Side-chain replacements in a minibinder against an AbiEii/AbiGii family protein

The starting design was a 64-residue helical minibinder, modelled against a nucleotidyl transferase of the AbiEii/AbiGii toxin family from Tumebacillus.

Target sequence: MLDGALLSIAKAFTNQEIIWGVGGSRLLLAHGIVHEARDLDLLIAESSVLHADRVLQTLGAGGVGVVKAPFCSRYFAQYRVQHADVDLIGGYRIAHEAGVYEQAFSAASLSGSILLDRTEIPLSALEDWYVTYQLYPAKAEKAAQIEAYFVKNGSRRPELLRRALQGELPERVRVRIQRLLVQLS

Starting design: PLSERVFDGFKRFLEERVDEADDLEELEEIYDEAEELAERAAESNADAMEDLFDRIDERIEELQ

Backbone model:
């Protein structure tokens, strides 16, 4: 059910010069970190937002959504595609006790893919979600699960963790990322 | 045409990017996106679109 919607989206985005990647629980599922995903979280380059919305409108109902605290992303939209809830996030930003963390998304933010019925589905990076899940208390367990995954398997994109350290992070998150990088080196 | 809420969301999104743009190439890209928005805008949003294009032009002047 969820993957049917994802496949439709990926096919519709193919050859449209849309820079996007799967995040959230479906990304974690792709790495075996969780056993199920109930919705789709898609990261998108800001330059792709209007084009992606036009395409998604052909697949289901939706559009600009209400950004709920602590999120303050530059663009957030919600769609219903084949009975799946789909969040589209451009210009990711989240407020926390020490400021606002901003995470740019571009082709360089992609890390791997999965193959779904012969269609390549681009994945965002676990490293970026490891950072953002630490900024939202409800996701502390997912942050820990990603950390355990990195301890066991290593990090494919440690440069993304170093990039995050250049952003506005609370000290607790900064220290945690630095400790992980030392452990993985 | 886009509903007022959706139009306002896209307009604000583009305005933030205009204000934060660092060079003329980025502003040209945003201008093209604003033209795409204008294609979907209701007639009642014509003044808002004019204001957006004026804001882009002003930002271009600031960077020169």
């Amino acid at each position: 059910m969820l993957d049917g919607a994802l496949l439709s989206i990926a096919k519709a985005f193919t050859n449209q010069e849309i820079i996007w990647g799967v995040g959230g629980s479906r990304l974690l599922l792709a790495h075996g970190i969780v056993h199920e995903a109930r919705d789709l979280d898609l990261l998108i380059a800001e330059s792709s937002v209007l084009h992606a919305d036009r395409v998604l409108q052909t697949l289901g109902a939706g559009g600009v959504g209400v950004v709920k605290a602590p999120f303050c992303s530059r663009y957030f939209a919600q769609y219903r595609v084949q009975h799946a809830d789909v969040d589209l996030i451009g210009g990711y930003r989240i407020a926390h006790e020490a400021g606002v963390y901003e995470q740019a998304f571009s082709a360089a933010s992609l890390s791997g893919s999965i193959l779904l019925d012969r269609t390549e589905i681009p994945l965002s990076a676990l490293e970026d979600w490891y950072v953002t899940y630490q900024l939202y208390p409800a996701k502390a367990e997912k942050a820990a699960q990603i950390e355990a995954y990195f301890v066991k398997n290593g990090s494919r994109r440690p440069e993304l963790l170093r990039r995050a350290l250049q952003g506005e992070l609370p000290e607790r998150v900064r220290v945690r990322i630095q400790r992980l990088l030392v452990q993985l080196s | 045409p886009l509903s007022e809420r959706v139009f306002d969301g896209f307009k604000r999104f583009l305005e933030e990017r205009v204000d934060e743009a660092d060079d003329l190439e980025e502003l040209e890209e945003i201008y093209d996106e604003a033209e795409e928005l204008a294609e979907r805008a209701a007639e009642s949003n014509a003044d808002a679109m004019e204001d957006l294009f004026d804001r882009i032009d002003e930002r271009i002047e600031e960077l020169q």

The binder's first helix laid Phe10 and Phe13 on a hydrophobic patch formed by the target's Val49, Leu50 and Tyr75. Further along, binder Glu16 and Glu20 paired with Arg74 in a target loop. The second helix presented Glu36, Glu39 and Arg40 to the target helix bearing Asp53 and Arg54.

All structures and binding effects described here were computed, and none was measured. Each mutant was built on, and compared with, the best design up to that point, called the baseline.

1. The replacement p.Glu20Asp shortened an acidic side chain on the first helix that formed a salt bridge with target Arg74. The mutant ranked better and became the baseline. Asp20 kept the same bridge, so the contacts did not explain the gain, although a shorter side chain may lose less freedom on pairing.

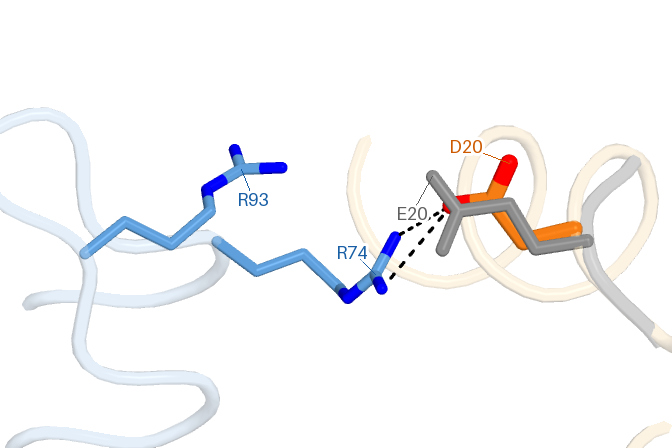
The p.Glu20Asp site is shown with target Arg74 and Arg93, with the old side chain in gray, the new one in orange and target residues in blue. Throughout, dashed lines are the polar contacts of just the one model drawn; the text counts only contacts that most of the models share.

2. In p.Phe13Tyr + p.Arg17Lys, two first-helix residues changed together. Phe13 had rested against target Glu46, Val49, Leu50, Arg74 and Tyr75, while Arg17 touched Arg74 and paired with Glu46. Computed binding went down sharply, and the pair was discarded. The binder could no longer be placed reliably. A hydroxyl may have been unwelcome in the hydrophobic patch, or lysine may have lacked arginine's reach, but the effects could not be separated.

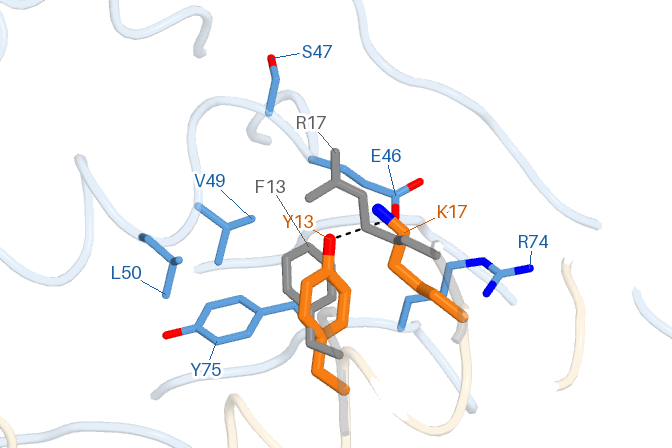
The p.Phe13Tyr + p.Arg17Lys sites appear with target Glu46, Val49, Leu50, Arg74 and Tyr75.

3. On the second helix, p.Glu36Lys reversed the charge of a residue that lay against target Leu50 and formed a salt bridge with Arg54. The mutant was inferior by the score and was not kept. Lys36 only grazed Arg54, probably because an attraction had become a repulsion between positive charges.

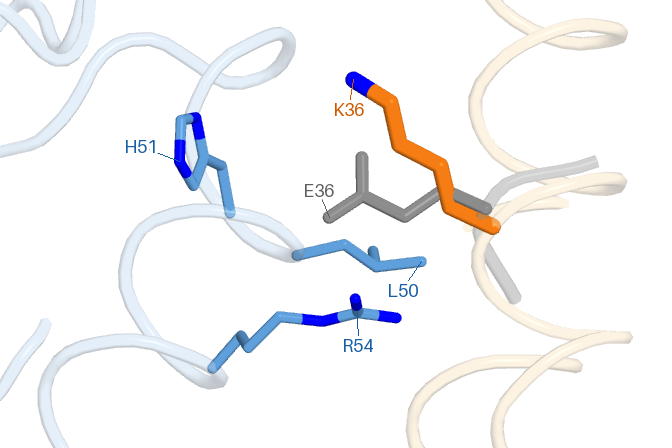
The p.Glu36Lys site is drawn with target Leu50, His51 and Arg54.

4. The mutant p.Arg5Met + p.Glu36Lys combined that reversal, at the residue facing target Leu50 and Arg54, with a change early in the first helix. In this baseline, Arg5 brushed the target loop from Val64 to Val66. The pair was predicted to be very harmful and was dropped. No dependable binding geometry emerged. Since Lys36 alone had cost less, Met5 probably added to the damage, though the light contacts of Arg5 did not show why.

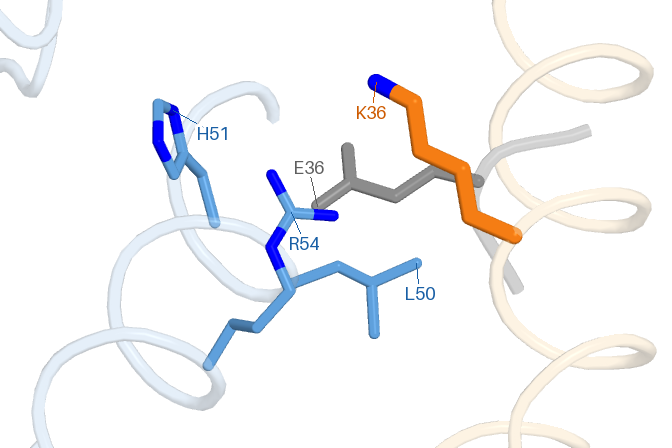
The p.Glu36Lys replacement of this pair is shown beside target Leu50, His51 and Arg54.

5. With p.Phe10Val, a small branched side chain replaced a ring that had packed against target Val49, Leu50, Asp53 and Tyr75. This mutant ranked far worse, leaving the baseline unchanged. The prediction did not settle on a trustworthy complex. Valine was presumably too short to cover the patch, and it is also a poorer helix former.

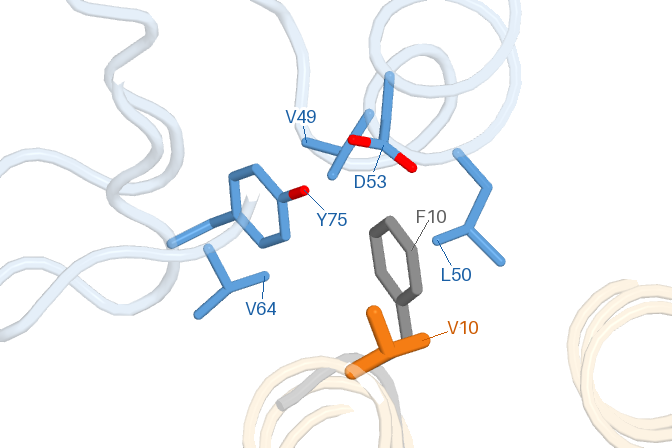
The p.Phe10Val site is seen among target Val49, Leu50, Asp53, Val64 and Tyr75.

6. The replacement p.Val6Arg put a long, positive side chain on the first helix, where valine had made only faint contact with target Val64. It was predicted to be helpful and joined Asp20 in the baseline. Arg6 formed a salt bridge with target Asp53 and lay against Gln57, while binder Glu16 gained a backbone hydrogen bond to target Arg74. Length and charge together probably let arginine use a partner that valine could not reach.

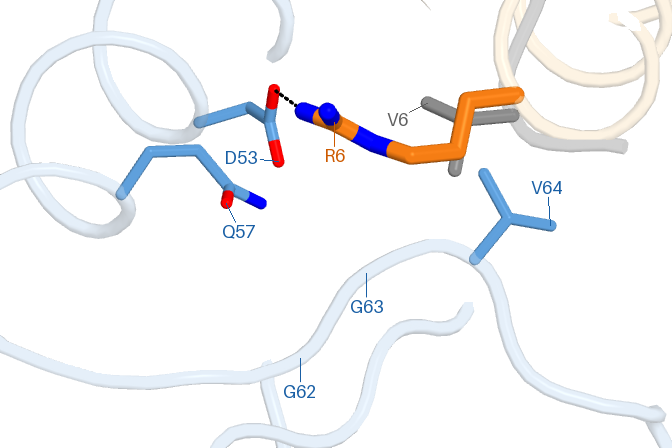
The p.Val6Arg site is shown with target Asp53, Gln57 and the Gly62 to Val64 loop.

7. In p.Glu16Trp + p.Arg17Trp, bulky rings replaced two charged neighbours. Glu16 had formed salt bridges with target Arg74 and Arg93, plus the backbone hydrogen bond to Arg74. Arg17 had touched Arg74 and held target Glu46 by a salt bridge and a hydrogen bond to its backbone. The mutant was greatly inferior by the score and was set aside. Its placement on the target was uncertain. Lost charge pairing or crowding could have been responsible, at either position.

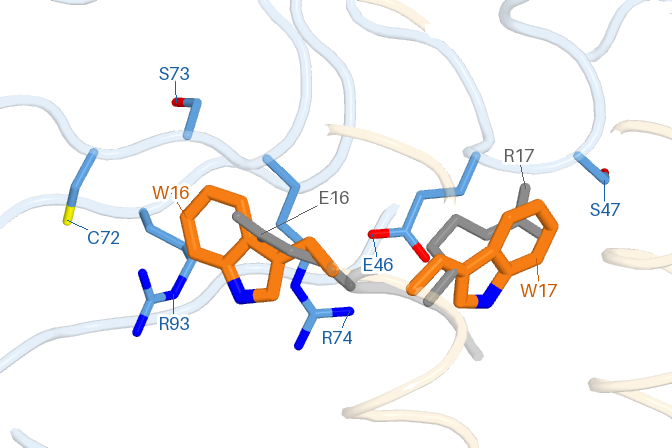
The p.Glu16Trp + p.Arg17Trp sites appear with target Glu46, Arg74 and Arg93.

8. The replacement p.Glu36Lys was next made on the baseline containing Arg6, where Glu36 still met target Leu50 and paired with Arg54. Computed binding went down, and glutamate stayed. Lys36 scarcely reached Arg54. Binder Arg17 also lost its bridge to target Glu46, and binder Glu33 its contact with target Ser47, suggesting that the charge mismatch shifted the wider interface.

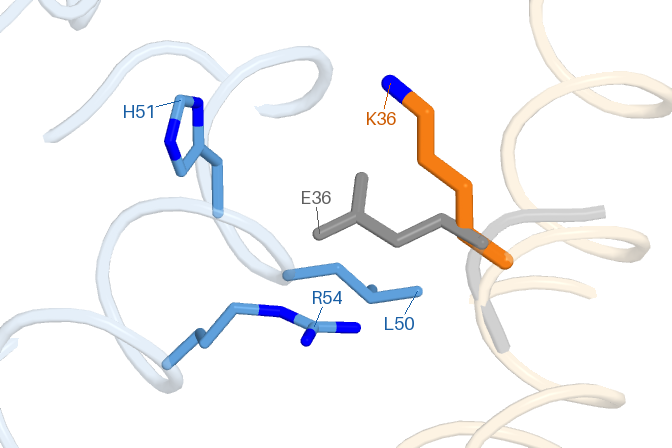
The p.Glu36Lys site is viewed against target Leu50, His51 and Arg54.

9. With p.Glu16Lys, the charge was reversed on the first-helix residue that paired with target Arg74 and Arg93. The change was predicted to be harmful and was not carried forward. Lys16 still leaned on Arg74, but the salt bridges and backbone hydrogen bond were gone, as was the contact of binder Arg17 with that arginine. This positive corner of the target apparently preferred an acidic partner.

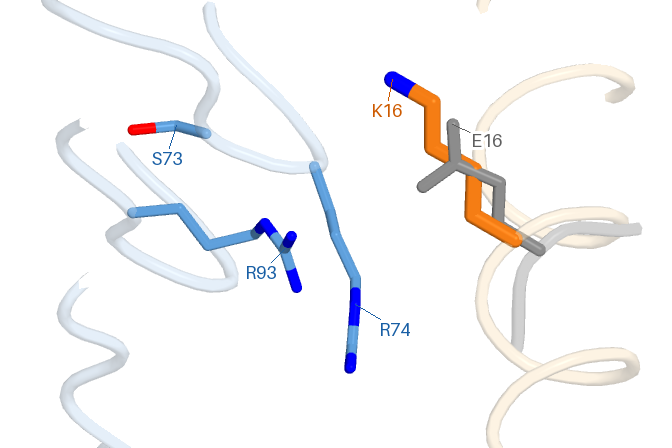
The p.Glu16Lys site is drawn with target Ser73, Arg74 and Arg93.

10. The replacement p.Arg40Gln removed a positive charge from the second helix. Arg40 had formed a salt bridge with target Asp53 and a hydrogen bond to the Leu50 backbone, while lying against the like-charged Arg54. The change was predicted to be harmless, with no real gain, so the baseline stood. Gln40 only skimmed Arg54, and the pairings of binder Arg17 with target Glu46 and binder Glu36 with target Leu50 lapsed. Relief from repulsion may have offset the lost attractions.

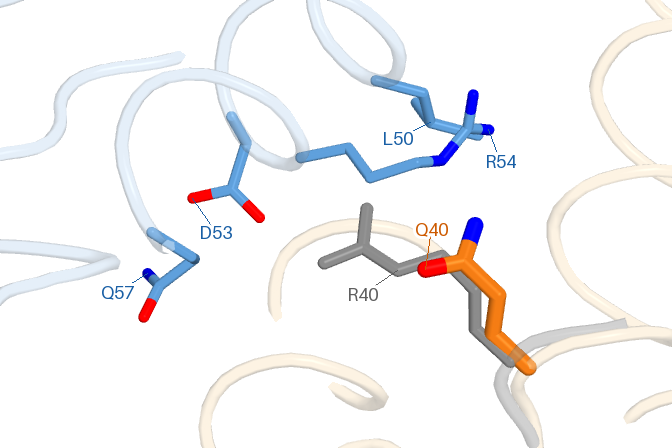
The p.Arg40Gln site is shown with target Leu50, Asp53, Arg54 and Gln57.

11. The mutant p.Arg17Val + p.Leu37Glu altered both helices. Arg17 had bonded to target Glu46 and rested on Arg74, whereas Leu37 had been in marginal contact with target Leu50. The pair ranked much worse and was abandoned. No credible bound arrangement was found. Valine could not have paired with Glu46, and Glu37 may have disturbed hydrophobic packing, but neither was tested alone.

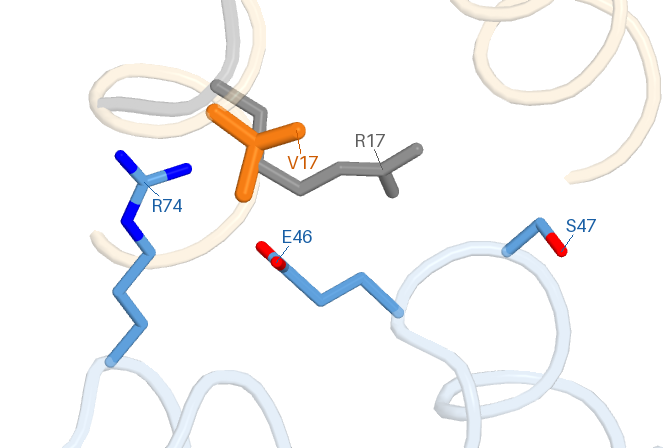
The p.Arg17Val replacement of this pair appears with target Glu46, Ser47 and Arg74.

12. In p.Arg40Lys, the residue that bonded to target Asp53 and the Leu50 backbone, beside Arg54, kept its charge but lost its guanidinium group. Computed binding went down, so arginine was retained. Lys40 made neither bond yet remained near Arg54, and binder Glu16, Arg17 and Glu33 each lost an interaction. Unlike glutamine, lysine seemed to keep the cost of a positive charge without the compensation that arginine provided.

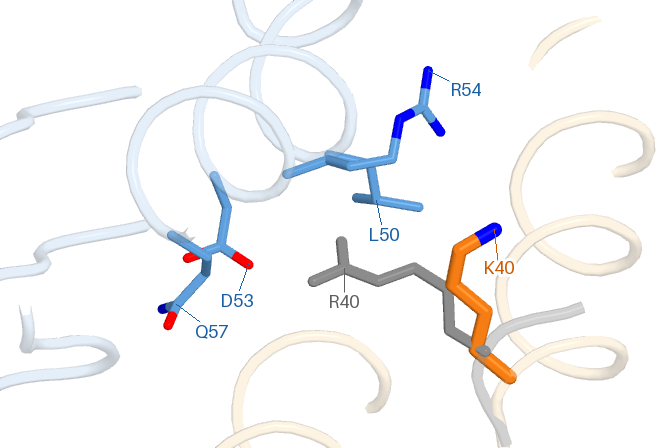
The p.Arg40Lys site is seen beside target Leu50, Asp53, Arg54 and Gln57.

13. The replacement p.Arg6Tyr put an aromatic ring where arginine had paired with target Asp53 and touched Gln57. The mutant was inferior by the score and went no further. Tyr6 lay along the target loop from Gly62 to Val64 and formed a hydrogen bond to the Gly62 backbone, while binder Arg40 lost its bond to target Leu50. The loop contacts apparently did not make up for the salt bridge, which both valine and tyrosine lacked.

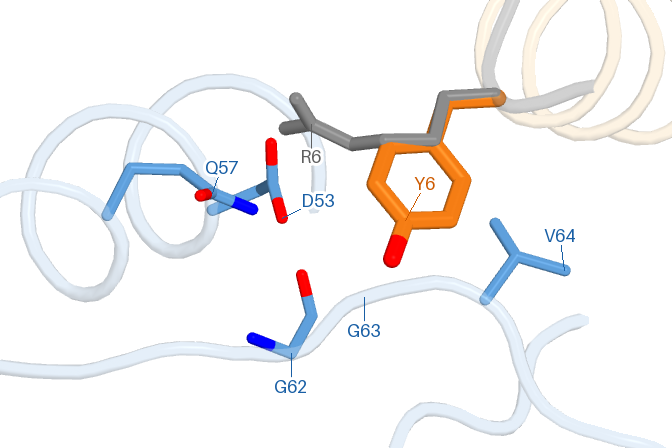
The p.Arg6Tyr site is drawn with target Asp53, Gln57 and the Gly62 to Val64 loop.

14. In p.Phe10Gln + p.Arg40Lys, a polar side chain replaced the ring on target Val49, Leu50, Asp53 and Tyr75, and lysine replaced the arginine bonded to Asp53 and Leu50. The mutant ranked worse and was not adopted. Gln10 touched Leu50 and Tyr75 and formed hydrogen bonds with Asp53 and Tyr75, but lost Val49. Lys40 again sat unpaired near target Arg54, and binder Glu16, Glu33 and Glu36 lost interactions. Because Lys40 alone had also ranked worse, the effect of Gln10 was unclear, though its greater reach may have preserved a placement that valine could not.

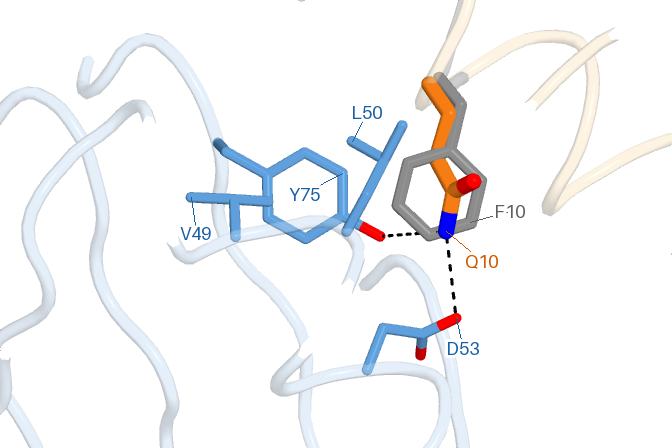
The p.Phe10Gln replacement of this pair is shown with target Val49, Leu50, Asp53 and Tyr75.

15. The mutant p.Gly9His + p.Glu29Gln changed one position on each helix. Gly9 had been in slight contact with target Val64, and Glu29 had no consistent partner on the target. It was far superior by the score and became the baseline. His9 packed against target Tyr75, Gln29 met target Ser47, and binder Arg6 gained a hydrogen bond to the backbone of target Gly63. Histidine may have filled empty space and steadied the helix, while glutamine may have eased repulsion near target Glu46. Their separate contributions remained unknown.

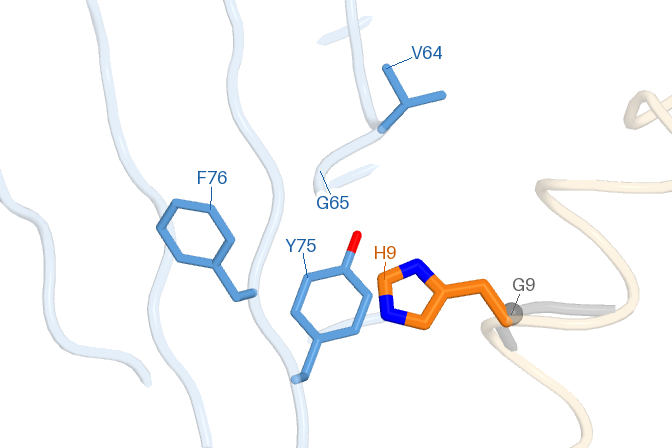
The p.Gly9His replacement of this pair appears with target Val64, Gly65, Tyr75 and Phe76.

The best design overall was mutant 15, carrying p.Val6Arg + p.Gly9His + p.Glu20Asp + p.Glu29Gln. It ranked far better than the starting design, and its interface was predicted with confidence.

Final design: PLSERRFDHFKRFLEERVDDADDLEELEQIYDEAEELAERAAESNADAMEDLFDRIDERIEELQ

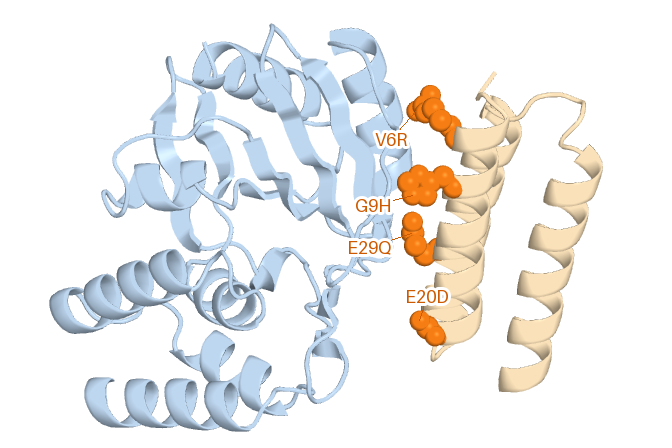
The whole final complex is shown with the target in pale blue, the binder in pale orange and the side chains that differ from the start as orange spheres.

The predictions favored a hydrophobic centre surrounded by matched charges. Binder Phe10 and Phe13 covered target Val49, Leu50 and Tyr75. Around them, the preferred binder residues were arginine at position 6 for target Asp53, and glutamate at 16 and aspartate at 20 for target Arg74, with Glu16 also reaching Arg93. Binder Arg17 paired with target Glu46, although it and Phe13 were only ever replaced in pairs. Histidine at 9 and glutamine at 29 were favored together.

On the second helix, glutamate was preferred to lysine at 36, near target Arg54, even though the final model showed it only packing against Leu50. Position 40 accepted arginine or glutamine. The predictions argued against lysine at 16, 36 or 40, where it faced target arginines, against a small side chain such as valine at 10, and against giving up the salt bridge from position 6.